# Engineering an antibody Fv against an MmcQ/YjbR family protein

The target is an MmcQ/YjbR family DNA-binding protein from Alphaproteobacteria.

Target sequence: MATLDDLRRLSLALPGAHEVTYKGAPWFNVGRKTFALVWNDRAVLKLDRAHQDLLFEIRPDVFQPCKVATVHWSYVDLAALEDAELETLVREAWTQIVPKKVSRAAG

Starting Fv: VH: QVQLVQSGAEVKKPGASVKVSCKAFGYTFTSHVIHWVRQAPGQGLEWVGWINPYNGRTRYAQKFQGRVTMTRDTSISTAYMELSRLRSDDTAVYYCARLSLVRGGAFDSWGQGTMVTVSS VL: DIQMTQSPSSVSASVGDRVTIACQASQYISSYLNWYQQRPGKAPQLLIYKASNLESGVPSRFSGSGSGTDFTLTINSLQPEDFATYYCQQNHKLPFTFGGGTKLEIK

Modelled complex:
């Protein structure tokens, strides 16, 4: 089962990723943009907006809506994910915020 | 190895019902949504609906709403699709397929198919 | 509902040929486009997911490209086992929808 330590490890392994602390919790950024974070002691990912809506419908046991300001995020129940699933989702989130050139090179 | 094994072929008369089973092997059954897709002879693929085995939630394509019921039994890792008030144009091979998050929501494993024939 | 238009509906080709199959979505689907191969009498099998990613065990002569609404499956140097029907499928929004199929026949 995936953990918050797994989220940190997988996030920081991605090109250009670094951690900042915001309100006592880790946020994982490339430059000024965030792709993953901890909010209310829960993992949060920035996934493709339309894909999030699908995931909320088909797997509400894992994915629930999270809105911070004007940005739509997904809460992710890490205990319900296998390691490979988390790794895929974190990379998807990172892809949302980096230039296409960077994501192709890393991919 | 992930595998979906379906129940055998069925021959039914119009107005009857059919219930097709799909038994999952090699993975945690409740962790993946099961979709049902059918294919009439010589025709393309048509989405019927899905079931989430964790909580039993379902969604059906509009044309099947009111005639299809999808259920599961988590104790034997088996999904079911029941189609009622059968008519001749329901003759098709019915497939179950597993949705994979690792594959971006694609169907990475399919059952072998169940032929359902509806004839007088 | 998102309509998926596949062309051509059939193609005759010889072993060693290069074949290109097109798939067009009626709405923007990002890269949530999958390709399946179906051999006669068999269940469909995943070939390509998210427009361009080859499934494990799929030969490198298969490739996918496109994003948005226009997608292409290319088969380089056809082999005898490639004579099958190919379906595109969008998984961007429910209901999931398939193209009408392309039957690849031996010339």
């Amino acid at each position: 089962m995936a953990t918050l330590d797994d989220l940190r490890r997988l996030s920081l392994a991605l090109p250009g990723a670094h951690e900042v602390t915001y309100k006592g919790a880790p946020w994982f950024n490339v430059g000024r943009k965030t792709f993953a974070l901890v909010w209310n002691d829960r993992a949060v990912l920035k996934l493709d907006r339309a894909h999030q809506d699908l995931l909320f419908e088909i797997r509400p046991d894992v994915f629930q809506p999270c809105k911070v300001a004007t940005v739509h995020w997904s809460y992710v129940d890490l205990a319900a994910l296998e390691d490979a699933e988390l790794e895929t989702l974190v990379r998807e989130a990172w892809t949302q915020i980096v230039p296409k050139k960077v994501s192709r090179a890393a991919g | 190895q992930v595998q979906l094994v379906q129940s055998g072929a069925e021959v039914k008369k119009p107005g009857a019902s059919v219930k097709v089973s799909c038994k999952a092997f090699g993975y945690t059954f409740t962790s993946h949504v099961i979709h049902w897709v059918r294919q009439a002879p010589g025709q393309g693929l048509e989405w019927v609906g899905w079931i989430n085995p964790y909580n039993g939630r379902t969604r059906y394509a509009q044309k099947f709403q009111g005639r299809v019921t999808m259920t599961r039994d988590t104790s034997i890792s088996t999904a079911y699709m029941e189609l009622s008030r059968l008519r001749s144009d329901d003759t098709a091979v019915y497939y179950c397929a597993r949705l994979s998050l690792v594959r971006g929501g694609a169907f990475d494993s399919w059952g072998q198919g169940t032929m359902v024939t509806v004839s007088s | 509902d998102i309509q998926m238009t596949q062309s051509p509906s059939s193609v005759s080709a010889s072993v060693g040929d290069r074949v290109t199959i097109a798939c067009q979505a009626s709405q923007y689907i990002s890269s949530y486009l999958n390709w399946y191969q179906q051999r006669p009498g068999k269940a469909p099998q995943l070939l390509i997911y998210k427009a361009s990613n080859l499934e494990s065990g799929v030969p490198s002569r298969f490739s996918g490209s496109g994003s948005g609404t226009d997608f292409t499956l290319t088969i380089n140097s056809l082999q005898p086992e490639d004579f099958a029907t190919y379906y595109c499928q969008q998984n961007h929004k429910l209901p999931f929808t398939f193209g009408g199929g392309t039957k690849l026949e031996i010339k």

Nothing here has been measured in an assay; all structures and effects on binding are a model's predictions.

Mutant 1. The first swap is H:L101T (H: and L: mark the binder's heavy and light chains, each numbered sequentially; target residues have no prefix). H:Leu101, in CDR-H3, rests against Phe63 and Glu85. Once the swap is made, the binder is predicted to grip the target far more loosely than the parent sequence does. The mutant cannot be placed reliably on the target, so its contacts are unknown. Threonine, being short, polar and β-branched, presumably fits poorly beside a phenyl ring. Leucine stays.

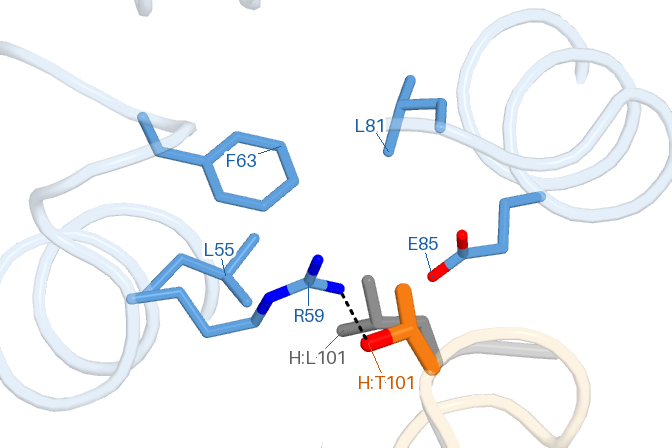
H:L101T, with the old side chain in gray, the new one in orange, and target residues including Phe63 and Glu85 in blue. Dashes in these pictures mark polar contacts in a single prediction; the text follows the consensus of the predictions, so the two can differ.

Mutant 2. H:S31Y/L:Y32L alters CDR-H1, where the H:Ser31 backbone hydrogen-bonds to Arg59, and CDR-L1, where L:Tyr32 lies against Asp48 and His51. The expectation is that the pair greatly weakens binding. No dependable arrangement of the complex emerges, and the added bulk at one site cannot be separated from the lost ring at the other. Neither swap is kept.

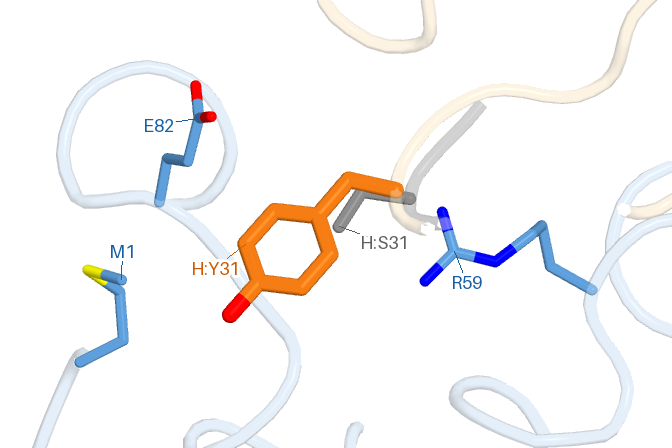
H:S31Y with target residues Met1, Arg59 and Glu82.

Mutant 3. H:G104Y replaces a CDR-H3 glycine that only grazes His51. Introducing it raises the predicted affinity. The tyrosine settles against Thr88, while a salt bridge between L:Lys50 and Glu92 disappears. Covering helix surface with a broad ring appears to be worth more than that ion pair. This mutant becomes the parent sequence.

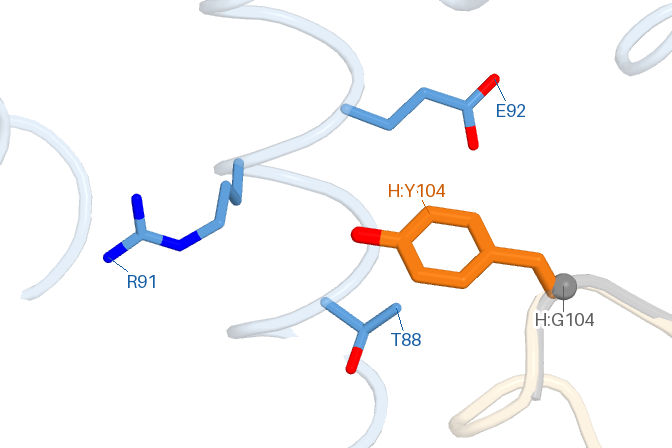
H:G104Y with target residues Thr88, Arg91 and Glu92.

Mutant 4. H:N52P changes a CDR-H2 asparagine that hydrogen-bonds to Asp61 and to the backbone of Ile58. The swap is predicted to impair binding severely. Proline makes only glancing contact with Ile58, and H:Val33 loses touch with Arg59. The likely cause is that proline cannot donate hydrogen bonds as the asparagine amide does. The parent sequence stands.

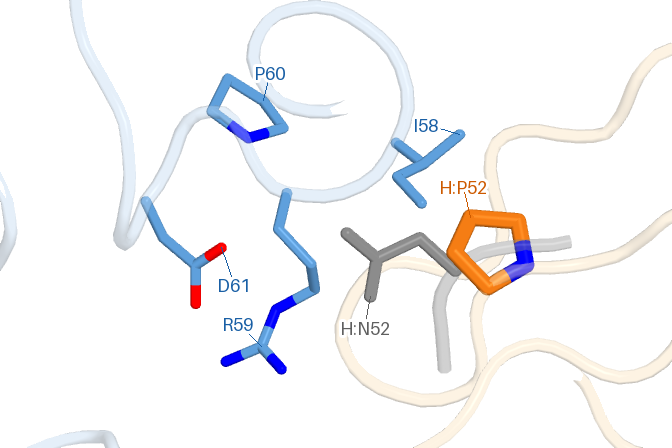
H:N52P with target residues Ile58, Arg59, Pro60 and Asp61.

Mutant 5. H:N52V exchanges the same asparagine, the partner of Ile58 and Asp61, for a small hydrophobic residue. Modelled binding trails far behind that of the parent sequence. Valine also merely brushes Ile58. Because it lacks proline's backbone constraint, the shared result points to the missing hydrogen bonds. Asparagine is retained.

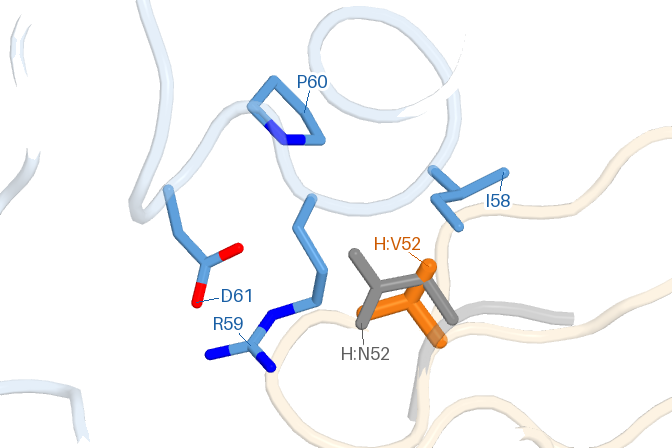
H:N52V with the target segment from Ile58 to Asp61.

Mutant 6. L:Y32R replaces a tyrosine that, in the current parent sequence, leans on His51 and hydrogen-bonds to Glu92. When binding is computed, the result is a gain. Arginine keeps the His51 contact but not the hydrogen bond, and H:Leu99 parts from Ile58. These contacts do not explain the gain. A positive charge may suit the acidic neighbourhood of Asp48 and Glu92, although no salt bridge appears. The swap joins H:G104Y in the parent sequence.

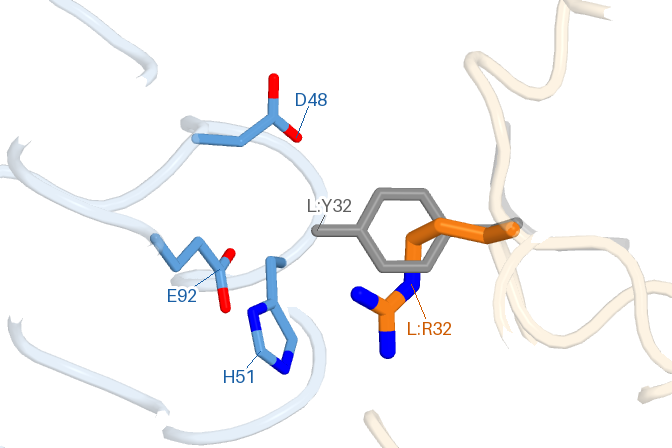
L:Y32R with target residues Asp48, His51 and Glu92.

Mutant 7. L:H92Y enlarges a CDR-L3 residue that now just skims Asp48 and Ala50. With this swap, the binder is expected to hold the target about as tightly as the parent sequence does. Tyrosine sits more firmly on Ala50, but an alanine probably offers too little surface for this to matter. The swap is not adopted.

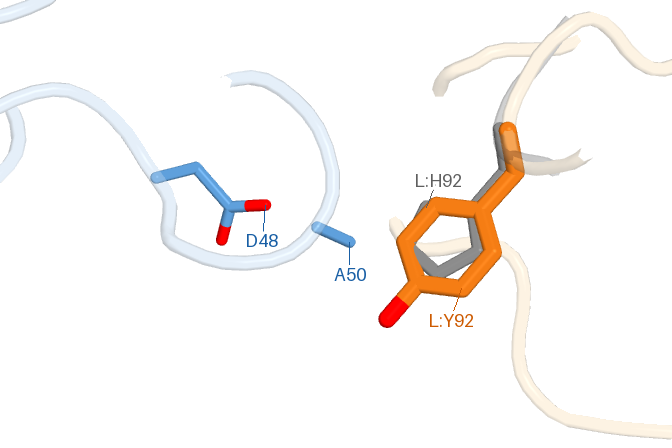
L:H92Y with target residues Asp48 and Ala50.

Mutant 8. H:S31D puts an acid in place of the serine whose backbone bonds to Arg59. The prediction is that it weakens binding sharply. The backbone hydrogen bond survives, but the new carboxylate lies close to Glu82, so repulsion between negative charges is the likely cost. Serine stays.

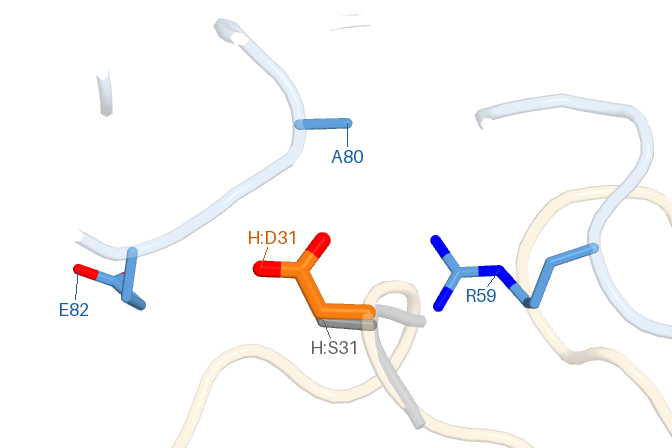
H:S31D with target residues Arg59, Ala80 and Glu82.

Mutant 9. H:L101D/L:R32Y replaces the leucine resting on Phe63 and Glu85 and returns L:Arg32, which touches His51, to tyrosine. Introducing the pair greatly lowers the predicted affinity. H:Asp101 forms a salt bridge with Arg59 and a backbone hydrogen bond to His51, and lies against Leu55 and Phe63. L:Tyr32 meets Asp48, Ala50 and His51, hydrogen-bonding to Asp48 and the His51 backbone. Among other shifts, H:Tyr104 leaves Thr88 and H:Trp50 leaves Glu57. Burying a charge among hydrophobic side chains may cost more than the new bonds repay, but the reversion also undoes the swap of mutant 6, so neither can be blamed alone. Both are discarded.

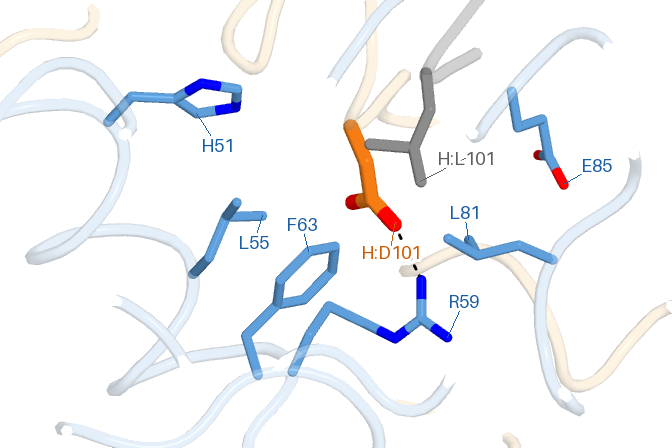
H:L101D with target residues His51, Leu55, Arg59 and Phe63.

Mutant 10. H:Y104F removes the hydroxyl from the ring lying on Thr88. By the model's estimate, this impairs binding. Phenylalanine still covers Thr88, and H:Leu99 regains Ile58, so the contacts leave the loss unexplained. The hydroxyl may simply suit this polar stretch of helix. Tyrosine is retained.

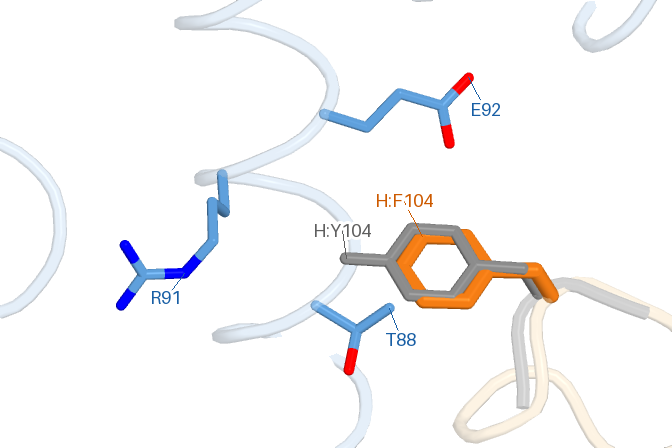
H:Y104F with target residues Thr88, Arg91 and Glu92.

Mutant 11. H:L101T is now made alongside H:Tyr104 and L:Arg32, in a parent sequence whose leucine still meets Phe63 and Glu85. Predicted binding falls far short of the parent's. As in mutant 1, the model finds no trustworthy placement, which suggests that the gains elsewhere cannot offset a poor fit here. The swap is dropped.

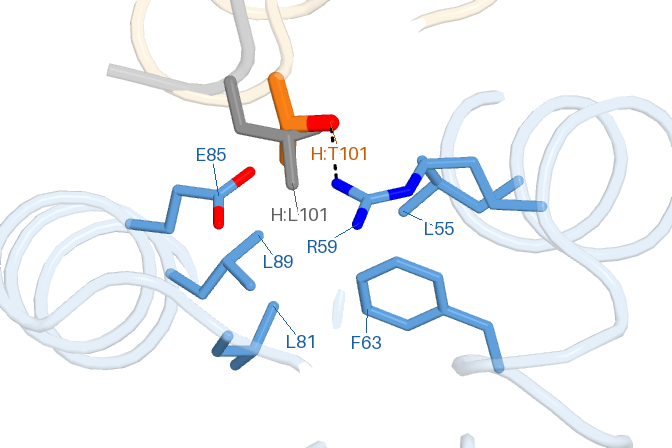
H:L101T with target residues Leu55, Phe63, Leu81, Glu85 and Leu89.

Mutant 12. H:R59P replaces the binder's H:Arg59, a CDR-H2 residue that lies along Glu57 and forms a salt bridge with it. Computed binding shows a loss relative to the parent sequence. Proline makes no lasting contact with the target. H:Arg57 gains a hydrogen bond to the Glu57 backbone and H:Leu99 returns to Ile58, but these apparently do not make up for the ion pair. Arginine stays.

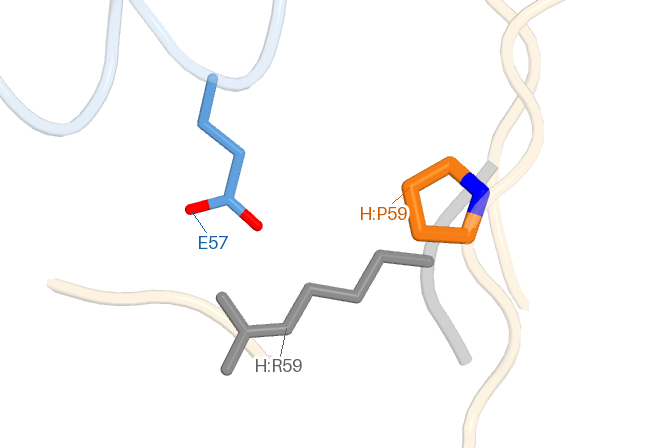
H:R59P with target residue Glu57.

Mutant 13. H:G105L/L:R32Y gives a side chain to a CDR-H3 glycine that has no consistent partner on the target, and restores tyrosine where L:Arg32 touches His51. Once both swaps are made, the binder is predicted to grip more tightly than the parent sequence. H:Leu105 nestles against His51, Leu54 and Leu55, while L:Tyr32 contacts His51 and Asp48 and hydrogen-bonds to the latter. H:Tyr104 now reaches Glu92, and the L:Asn91 backbone bonds to His51. Leucine plausibly helps by burying a hydrophobic helix face. The support is indirect: it is the only difference from mutant 3, which the outgoing parent had already surpassed. Both swaps are carried forward.

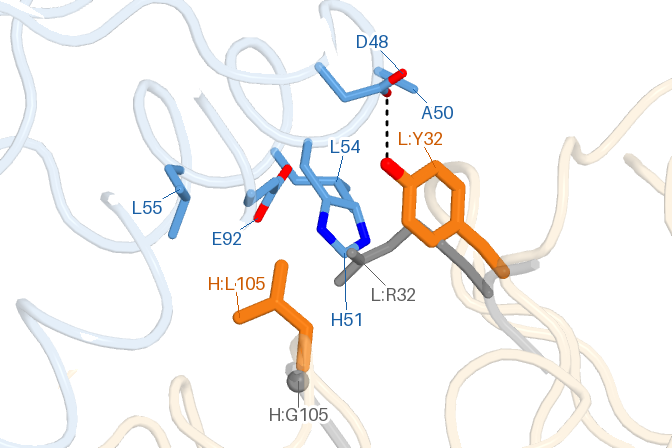
H:G105L/L:R32Y with target residues Asp48, His51, Leu54 and Leu55.

Mutant 14. H:L101G removes the side chain that contacts Phe63 and Glu85. The expectation is that this weakens binding. Glycine scarcely reaches Glu85 and Thr88. H:Leu105 picks up Ile58 and L:Leu94 picks up Glu57, but L:Tyr32 and L:Asn91 lose their hold on His51. The swap probably leaves Phe63 uncovered and lets the interface shift. The parent sequence is unchanged.

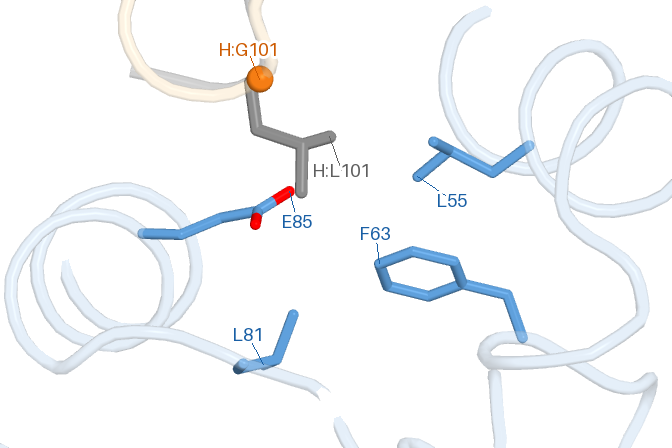
H:L101G with target residues Leu55, Phe63, Leu81 and Glu85.

Mutant 15. H:L101Y places an aromatic ring where leucine meets Phe63 and Glu85. It is predicted to impair binding greatly. Tyrosine touches Leu55, Phe63, Leu81 and Glu85 and hydrogen-bonds to Arg59, while L:Tyr32 loses its hydrogen bond to Asp48. The ring may be too bulky for the site despite its wider contacts. Given the milder loss with glycine, an ill-fitting side chain seems to cost more here than an absent one. Leucine is kept.

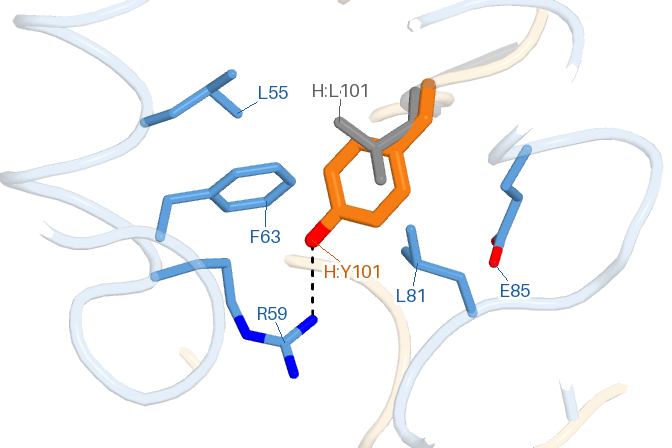
H:L101Y with target residues Leu55, Arg59, Phe63, Leu81 and Glu85.

The best design overall is mutant 13. Since L:Tyr32 has been restored, it differs from the starting Fv only by H:G104Y/H:G105L. It is predicted to bind far better than the start, and its interface is modelled with confidence.

Final Fv: VH: QVQLVQSGAEVKKPGASVKVSCKAFGYTFTSHVIHWVRQAPGQGLEWVGWINPYNGRTRYAQKFQGRVTMTRDTSISTAYMELSRLRSDDTAVYYCARLSLVRYLAFDSWGQGTMVTVSS VL: DIQMTQSPSSVSASVGDRVTIACQASQYISSYLNWYQQRPGKAPQLLIYKASNLESGVPSRFSGSGSGTDFTLTINSLQPEDFATYYCQQNHKLPFTFGGGTKLEIK

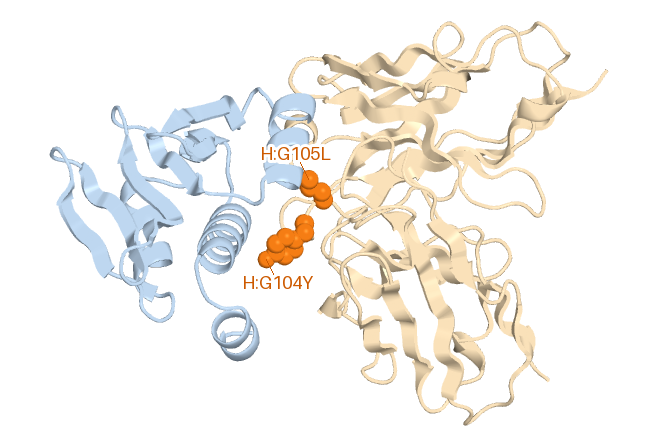
The final complex, with the target in pale blue, the binder in pale orange, and the H:G104Y/H:G105L side chains as orange spheres.

The predictions favor a binder whose CDR-H3 covers the target's helices with well-fitted side chains. H:Leu101, against Phe63 and Glu85, is preferred to every replacement tried. H:Tyr104, over Thr88 and Glu92, does better than glycine or phenylalanine, and H:Leu105 appears to suit the patch formed by His51, Leu54 and Leu55.

Around this core they favor specific polar partners: the H:Asn52 amide for Asp61 and the Ile58 backbone, the positive H:Arg59 for Glu57, and the small, uncharged H:Ser31 beside the target's Arg59. The light chain seems more tolerant. Arginine outperforms L:Tyr32 in one background but is untested alongside H:Leu105, and tyrosine serves about as well as L:His92. H:Val33, H:Trp50, H:Tyr54, H:Val102, L:Asn91, L:Leu94 and L:Phe96 complete the modelled interface, though no mutant tests them.

The predictions disfavor negative charge near Glu82, loss of the CDR-H2 hydrogen bonds or salt bridge, and polar, oversized or missing side chains in place of H:Leu101. Added contacts at that position do not appear to compensate for a poor fit.